# Substitutions in a minibinder modelled against a bacterial methylated-DNA--protein-cysteine methyltransferase

Target sequence: MSQSIQYARFASPIGELLLAARGDRLCRLNMLDGPSDRRLPEGSEEGRSAFLDDVRAQLDAYFAGRSRSFGLLLSQEGTPFQVQVWTELARIPYGETISYAELARRVGSPKASRAVGGANGRNPIAVVVPCHRVIAADGRLGGFGGGCDRKLWLLQHEAQVAGREVPASWFSRENSRATSRADVVSP

Starting binder, 68 residues: ELRYELTENEKRQIVEESADEAVTERDLEEEIAFLRRMAREGPPEDAAWARAVARILEAELERRRRAR

Co-folded model of the target and the binder:
């Protein structure tokens, strides 16, 4: 908590994103007008930096389908359990998904799917830490901080770039109801 | 700090997820036990949210038991 935050906006296919850094570490990436109130600490300043420009360049490459990974230092702020979950998220390969139960197993808490789902939803650094790659075992998309429409977009994008089939279950009536809820950042 | 407490939207989401028919009573019992142990024996920073989640799951388990 020692360094002040610099932040920037980034226009993306999933809407306008907030990028925030402490020094040369990314600490926040979320939909600018998301359903959760993710206000930055007092004293945070919008600005440019070599680091934030690098973050933008890597996001550009990701959304264009030219890159499947991020080479960025992160500062993840959360409880020890949350950080443990987010660390395992980062290991889910591009274009792949796992279930909440499998994520719980990977964090060493196989009986804690709800708790793991909660931590997944609290991921402060969306896209780069791939919380969107966790879905229910039956194909329901589940929650995503910026709404189910954005989660679906990210999953389709990665599957298409990776040459993987897009499961029909992602477009089920249940997921369609979820994507029509107002968890969308795009103004 | 704010990351330790569940928001109202998060509570609503956990209620919905715990009520899913794919989630069995055994699943709820096992997760409640995990959360209560974490609250007692785990890092202090996890205790409050772990208790809050446990209470939601306990309420769902009770609802199911009354419905039987």
């Amino acid at each position: 908590m020692s360094q002040s935050i610099q932040y920037a906006r980034f226009a993306s296919p999933i809407g306008e994103l907030l990028l925030a850094a402490r020094g040369d570490r990314l600490c926040r990436l979320n939909m600018l007008d998301g359903p959760s109130d993710r206000r930055l600490p007092e004293g945070s300043e919008e600005g440019r930096s070599a680091f934030l420009d690098d973050v933008r360049a890597q996001l550009d490459a990701y959304f264009a389908g030219r890159s499947r990974s991020f080479g960025l230092l992160l500062s993840q702020e959360g409880t020890p359990f949350q950080v443990q979950v987010w660390t395992e998220l980062a290991r889910i390969p591009y274009g792949e998904t796992i279930s909440y139960a499998e994520l719980a197993r990977r964090v060493g808490s196989p009986k804690a799917s709800r708790a793991v789902g909660g931590a997944n939803g609290r991921n402060p650094i969306a896209v780069v830490v791939p919380c969107h790659r966790v879905i229910a075992a039956d194909g329901r998309l589940g929650g995503f901080g910026g709404g189910c429409d954005r989660k679906l977009w990210l999953l389709q994008h990665e599957a298409q770039v990776a040459g993987r089939e897009v499961p029909a279950s992602w477009f089920s009536r249940e997921n369609s109801r979820a994507t029509s809820r107002a968890d969308v950042v795009s103004p | 700090e704010l990351r330790y407490e569940l928001t109202e939207n998060e509570k609503r989401q956990i209620v919905e997820e715990s009520a899913d028919e794919a989630v069995t009573e055994r699943d709820l019992e096992e997760e409640i036990a995990f959360l209560r142990r974490m609250a007692r024996e785990g890092p202090p920073e996890d205790a409050a949210w772990a208790r809050a989640v446990a209470r939601i799951l306990e309420a769902e388990l009770e609802r199911r038991r009354r419905a039987r």

The site on the methyltransferase comprised helical surfaces around Phe81, Tyr100 and Ser113 to Arg122, bordered by loops carrying Thr79, Lys111 and Ala137 to Gly143. All structures and outcomes described here were computed, not measured in an assay. Each trial altered the parent sequence, meaning the best binder so far, and was compared with it.

## Trial 1: D27M

Binder Asp27, in helix 2, only grazed target Arg114. Following D27M, the binder was predicted to bind less tightly. No reliable pose emerged, and so slight a contact explains little, although a negative charge near the arginine may have helped.

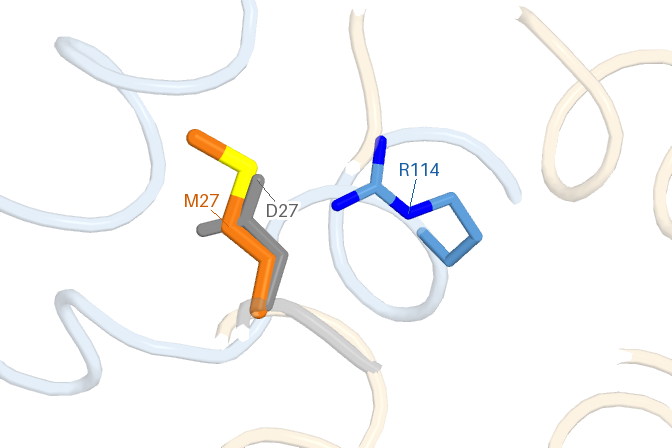
D27M laid onto the parent pose beside target Arg114, with the old side chain gray, the new one orange and target residues blue. Each close-up shows one of several predicted models, with close polar atoms joined by dashes; some don't hold up in repeat predictions, and the text doesn't count them.

## Trial 2: E45H

Binder Glu45, in helix 3, rested against target Thr79 and Pro80. Versus the parent sequence, the E45H variant was probably much the weaker binder. It could not be placed confidently; a rigid, largely neutral ring may fit this edge less well than a flexible acid.

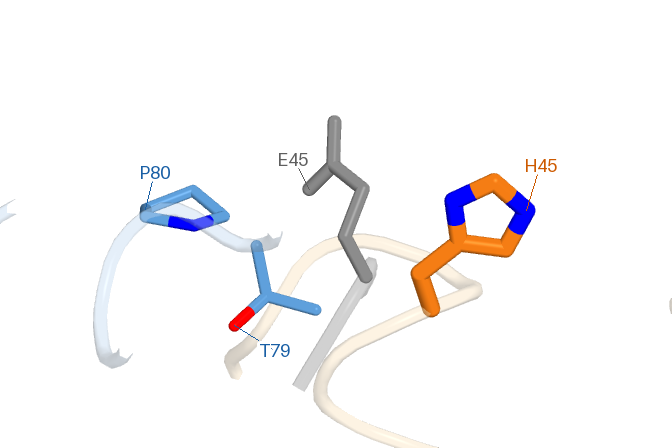
E45H with target Thr79 and Pro80.

## Trial 3: R3K+Y4Q+D20E+E31A

In the binder's loops, Arg3 lay near the like-charged target Arg28 and made a backbone hydrogen bond to target Arg122, Tyr4 touched target Thr79, and Asp20 paired with target Arg140. Binder Glu31, in helix 2, contacted target Lys111, Ala112 and Arg114, forming a salt bridge with the arginine and hydrogen bonds to the backbone of Arg114 and Ala115.

With these substitutions, the modelled complex seemed far more loosely bound, and its pose was uncertain. Alanine cannot supply the glutamate's polar bonds, but any of the four changes could have contributed.

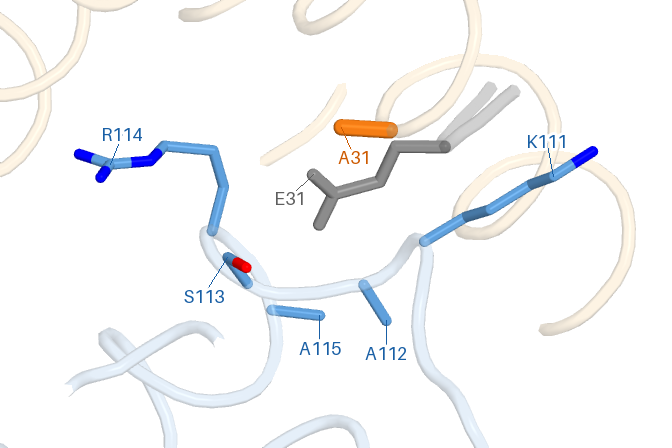
E31A with target Lys111 to Ala115.

## Trial 4: D46T

Binder Asp46, in helix 3, lay against target Phe81 and hydrogen-bonded to its backbone and to target Thr79. Following D46T, binding was expected to be much weaker. No dependable pose remained. A carboxylate can accept hydrogen bonds from a hydroxyl and an exposed amide at the start of a helix, which the neutral, branched threonine probably could not reproduce.

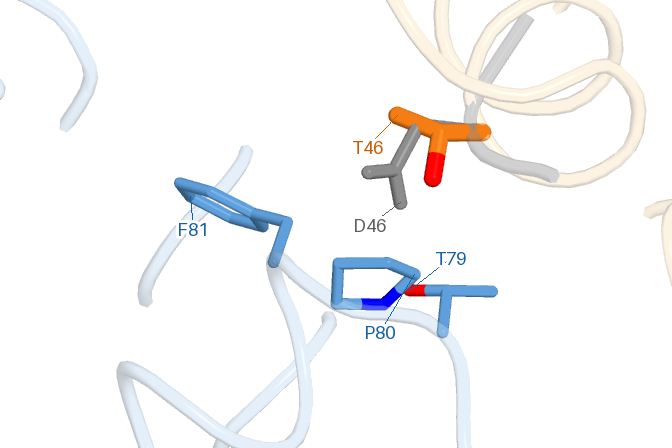
D46T superimposed on the parent pose, with target Thr79, Pro80 and Phe81.

## Trial 5: R3I+D20V+E31H

These substitutions replaced binder Arg3, Asp20 and Glu31, which engaged target Arg122, Arg140 and Arg114, respectively. The variant was predicted to be a far weaker binder than the parent sequence. Its placement was unresolved. Removing two acids that faced arginines was a plausible cause, though neither was tested alone.

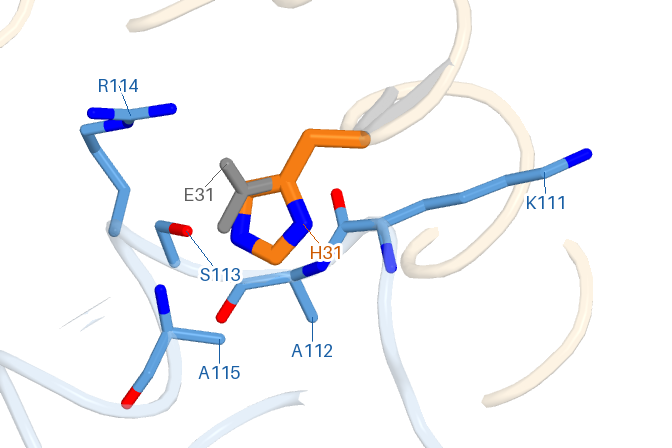
E31H overlaid on the parent pose, with target Lys111 to Ala115.

## Trial 6: Q13H

Binder Gln13, in helix 1, made only glancing contact with target Gly143. With Q13H, the computed complex seemed far more tightly bound, and this variant became the parent sequence.

The histidine settled against target Tyr100 and Gly117, and the pose shifted. Binder Tyr4 gained hydrogen bonds to target Gln82 and Arg122, while binder Thr7 also reached that arginine. A flat ring probably suited the backbone exposed by the target's glycines, although the repositioning may have supplied part of the benefit.

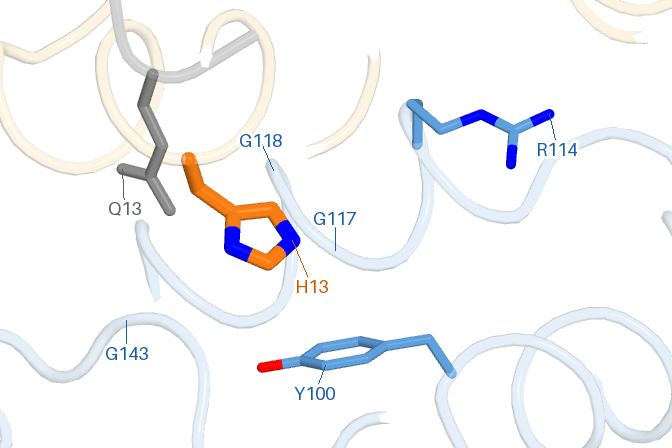
Q13H with target Tyr100, Arg114, Gly117, Gly118 and Gly143.

## Trial 7: N9D

Binder Asn9, in helix 1, hydrogen-bonded to target Asp37 through both backbone and side chain. Following N9D, the binder was predicted to hold the target less tightly. The aspartate merely brushed target Pro35 and Gly145, and binder Thr7 left target Arg122. Replacing a hydrogen-bond donor with an acid probably disfavored the approach to target Asp37 in this setting.

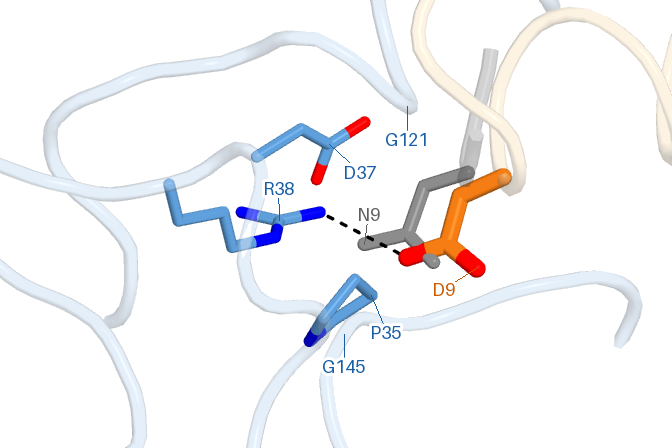
N9D with target Pro35, Asp37, Arg38, Gly121 and Gly145.

## Trial 8: I14M+D27N+E31T+D46N

Binder Ile14, in helix 1, lay on target Gly118, and binder Asp27 grazed target Arg114. Binder Glu31 and Asp46 still bonded to the target backbone at Arg114 and Phe81, respectively. Versus the parent sequence, this variant was probably a much weaker binder. It had no trustworthy pose, perhaps because three acids were neutralized together; individual effects could not be separated.

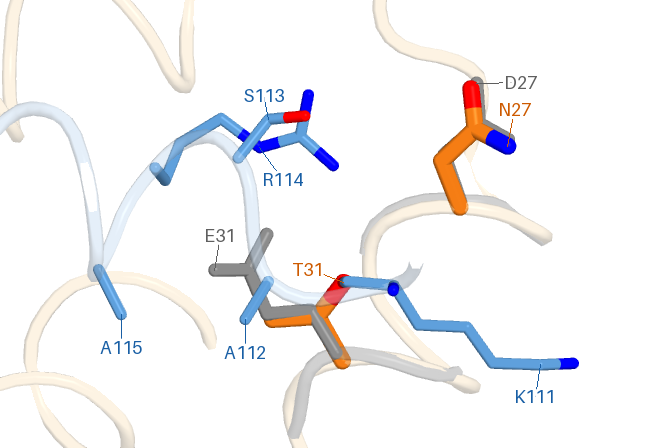
E31T and D27N laid onto the parent pose, with target Lys111 to Ala115.

## Trial 9: L6Y+E8T+S18Q+E31R

Binder loop residues Leu6 and Ser18 lightly touched target Arg122 and Arg114, respectively. Binder Glu8 contacted target Asp37, and binder Glu31 retained its salt bridge. With these substitutions, the predicted complex seemed much looser, and no clear pose was found. An arginine facing target Lys111 and Arg114 would invite repulsion, though the other changes may also have mattered.

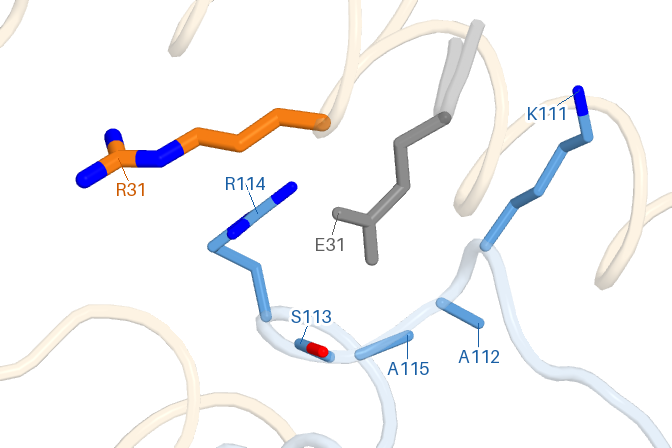
E31R superimposed on the parent pose, with target Lys111 to Ala115.

## Trial 10: E30Y+F34H+L35F

In binder helix 2, Glu30 formed a salt bridge with target Lys111, Phe34 covered target Ser109 and Ala112, and Leu35 skimmed target Ala115. Following these substitutions, binding was expected to weaken greatly. The pose was uncertain, leaving the lost charge pair, a more polar ring and added bulk as possible causes.

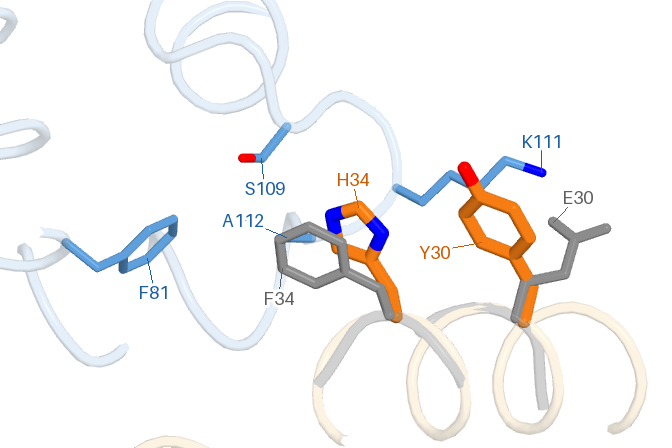
F34H and E30Y overlaid on the parent pose, with target Phe81, Ser109, Lys111 and Ala112.

## Trial 11: P43W

Binder Pro43, in the loop before helix 3, sat against target Pro80. The P43W variant was predicted to be far weaker than the parent sequence. It could not be positioned reliably. Tryptophan may have crowded the contact or relaxed a turn that presented binder Glu45 and Asp46.

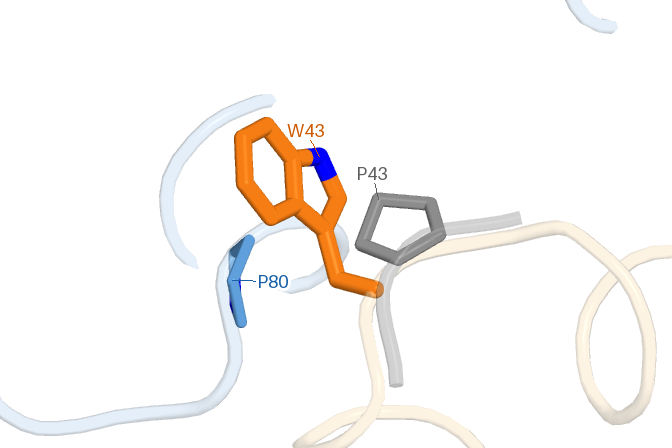
P43W beside target Pro80.

## Trial 12: N9D+E21V+W49Y

Binder Asn9 bonded to target Asp37, while binder loop residue Glu21 had no persistent target contact. Binder Trp49, in helix 3, touched target Thr79, Phe81, Gln82 and Ala115. With these substitutions, the modelled complex seemed more tightly bound, and all three entered the parent sequence.

Binder Tyr49 still met target Phe81 and Ala115 and added hydrogen bonds to the backbone of Ala115 and Ala119. Binder Asp9 rested on target Pro35, Val21 made no lasting contact, and His13 gained a hydrogen bond to the backbone of target Gly117. Since N9D alone had been unfavorable, the tyrosine's combination of ring and hydroxyl was an attractive explanation, but it was not isolated.

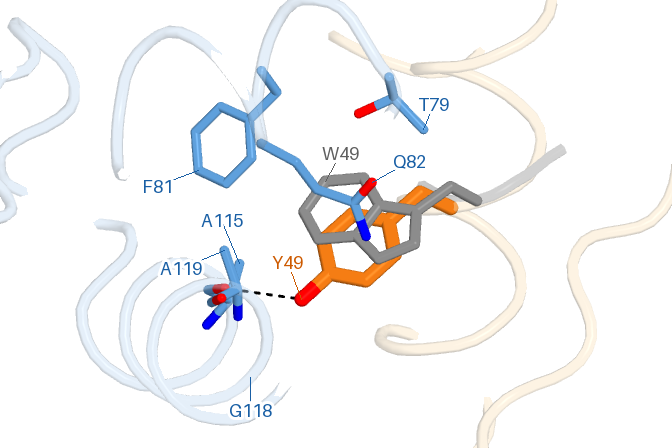
W49Y with target Thr79, Phe81, Gln82, Ala115, Gly118 and Ala119.

## Trial 13: E31H+D46W+V53Y

Binder Glu31 and Asp46 retained their bonds to the target backbone, and binder Val53, in helix 3, touched target Ala115. Following these substitutions, the binder was predicted to bind far less tightly. No confident arrangement emerged. Three rings in place of two acids and a small aliphatic residue may have both removed hydrogen bonds and crowded the interface.

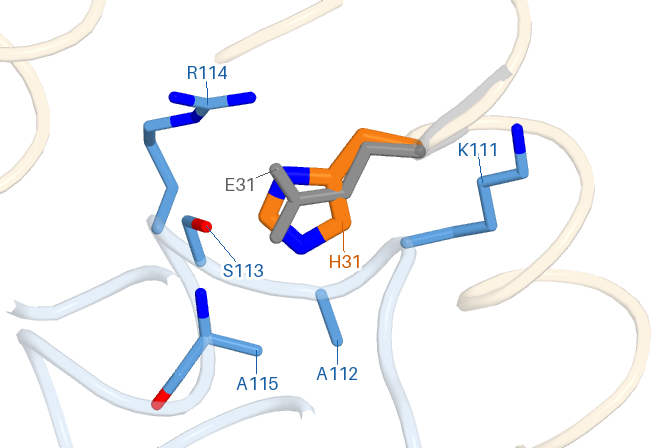
E31H laid onto the parent pose, with target Lys111 to Ala115.

## Trial 14: R3E+V23P+G42A+R64M

Binder loop residue Val23 lay against target Arg114. Binder Arg3 and Gly42, in loops, and Arg64, in helix 3, had no sustained target contacts. Versus the parent sequence, this variant was probably the stronger binder, and it was carried forward.

Of the new residues, only Pro23 touched the target, again at Arg114. Binder Tyr4 and Glu5 gained contacts with target Arg122, and binder His13 moved its packing from target Gly117 to Gly143. The contacts did not clearly explain the gain; stiffer loops or a more negative charge near the target's arginines might have contributed.

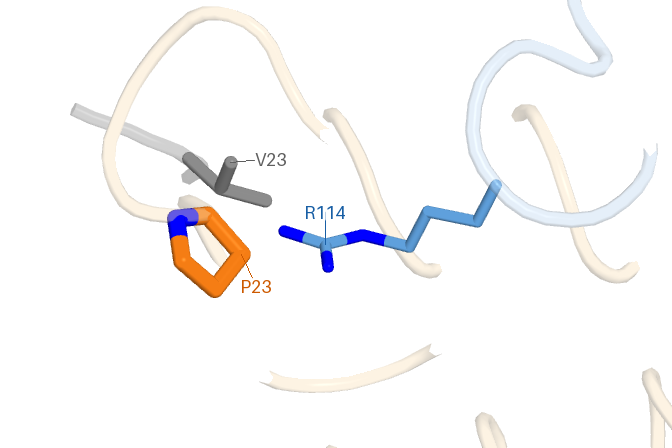
V23P beside target Arg114.

## Trial 15: D46F

Binder Asp46 lay against target Pro80 and Phe81, hydrogen-bonding to Thr79 and the Phe81 backbone. With D46F, the computed complex seemed far more loosely bound. The phenylalanine touched target Phe81 but made neither hydrogen bond, and binder Tyr4 and Glu5 lost their hold on target Arg122. Aromatic contact apparently could not replace the carboxylate's bonding.

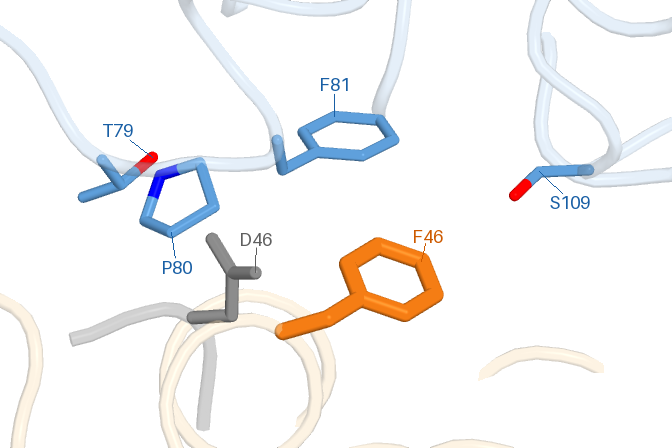
D46F with target Thr79, Pro80, Phe81 and Ser109.

## Trial 16: H13F+V21E+R63E

Binder His13 touched target Gly143 and bonded to the backbone of target Gly117. Binder Val21 now grazed target Arg114, Asp138 and Arg140, while binder Arg63, in helix 3, had no steady partner. Following these substitutions, the binder was expected to bind about as tightly as the parent sequence, which was retained.

Binder Phe13 spread over target Gly121, Gly143 and Phe144, Glu21 remained peripheral, and Glu63 made no stable contact. Binder Glu17, Ser18 and Glu31 gained hydrogen bonds to the target backbone, whereas Tyr4 and Glu5 left target Arg122. These changes may have offset one another, suggesting that position 13 could accommodate either ring.

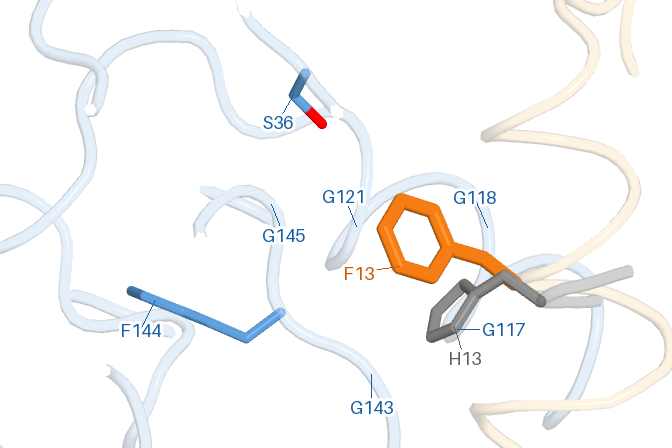
H13F with target Ser36, Gly117, Gly118, Gly121, Gly143, Phe144 and Gly145.

## The resulting design and the target's preferences

The best design, from trial 14, carried R3E+N9D+Q13H+E21V+V23P+G42A+W49Y+R64M. Its modelled interface was confident, and its predicted binding was far stronger than that of the starting binder.

Final sequence: ELEYELTEDEKRHIVEESADVAPTERDLEEEIAFLRRMAREAPPEDAAYARAVARILEAELERMRRAR

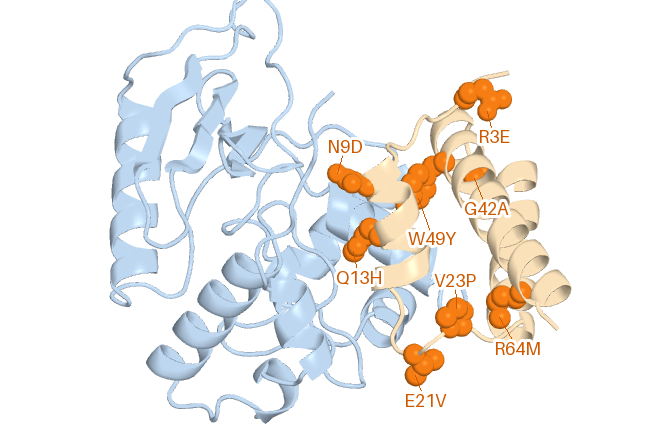
The whole final complex, with the target pale blue, the binder pale orange and side chains differing from the start as orange spheres.

The predictions favored a short acid at binder position 46, bonding to target Thr79 and the Phe81 backbone, and a ring at position 13 against the target's glycine-rich surface. They also supported glutamate at 31, facing the backbone of target Arg114 and Ala115, and tyrosine at 49, beside target Phe81 and Ala119, although both were changed only in combinations. The final interface further used binder Tyr4 and Glu10 at target Arg122, binder Asp20 at the backbone of target Tyr100, Ala101 and Ala137, and binder Phe34 over target Ala112.

The predictions disfavored replacing binder Asp46, placing bulky rings at Pro43 or Glu45, and exchanging Asp27 for methionine. Every variant lacking binder Glu31 also fared much worse. Overall, they favored a binder that offered acids and hydroxyls to the target's exposed backbone and reserved rings for surfaces with room to receive them.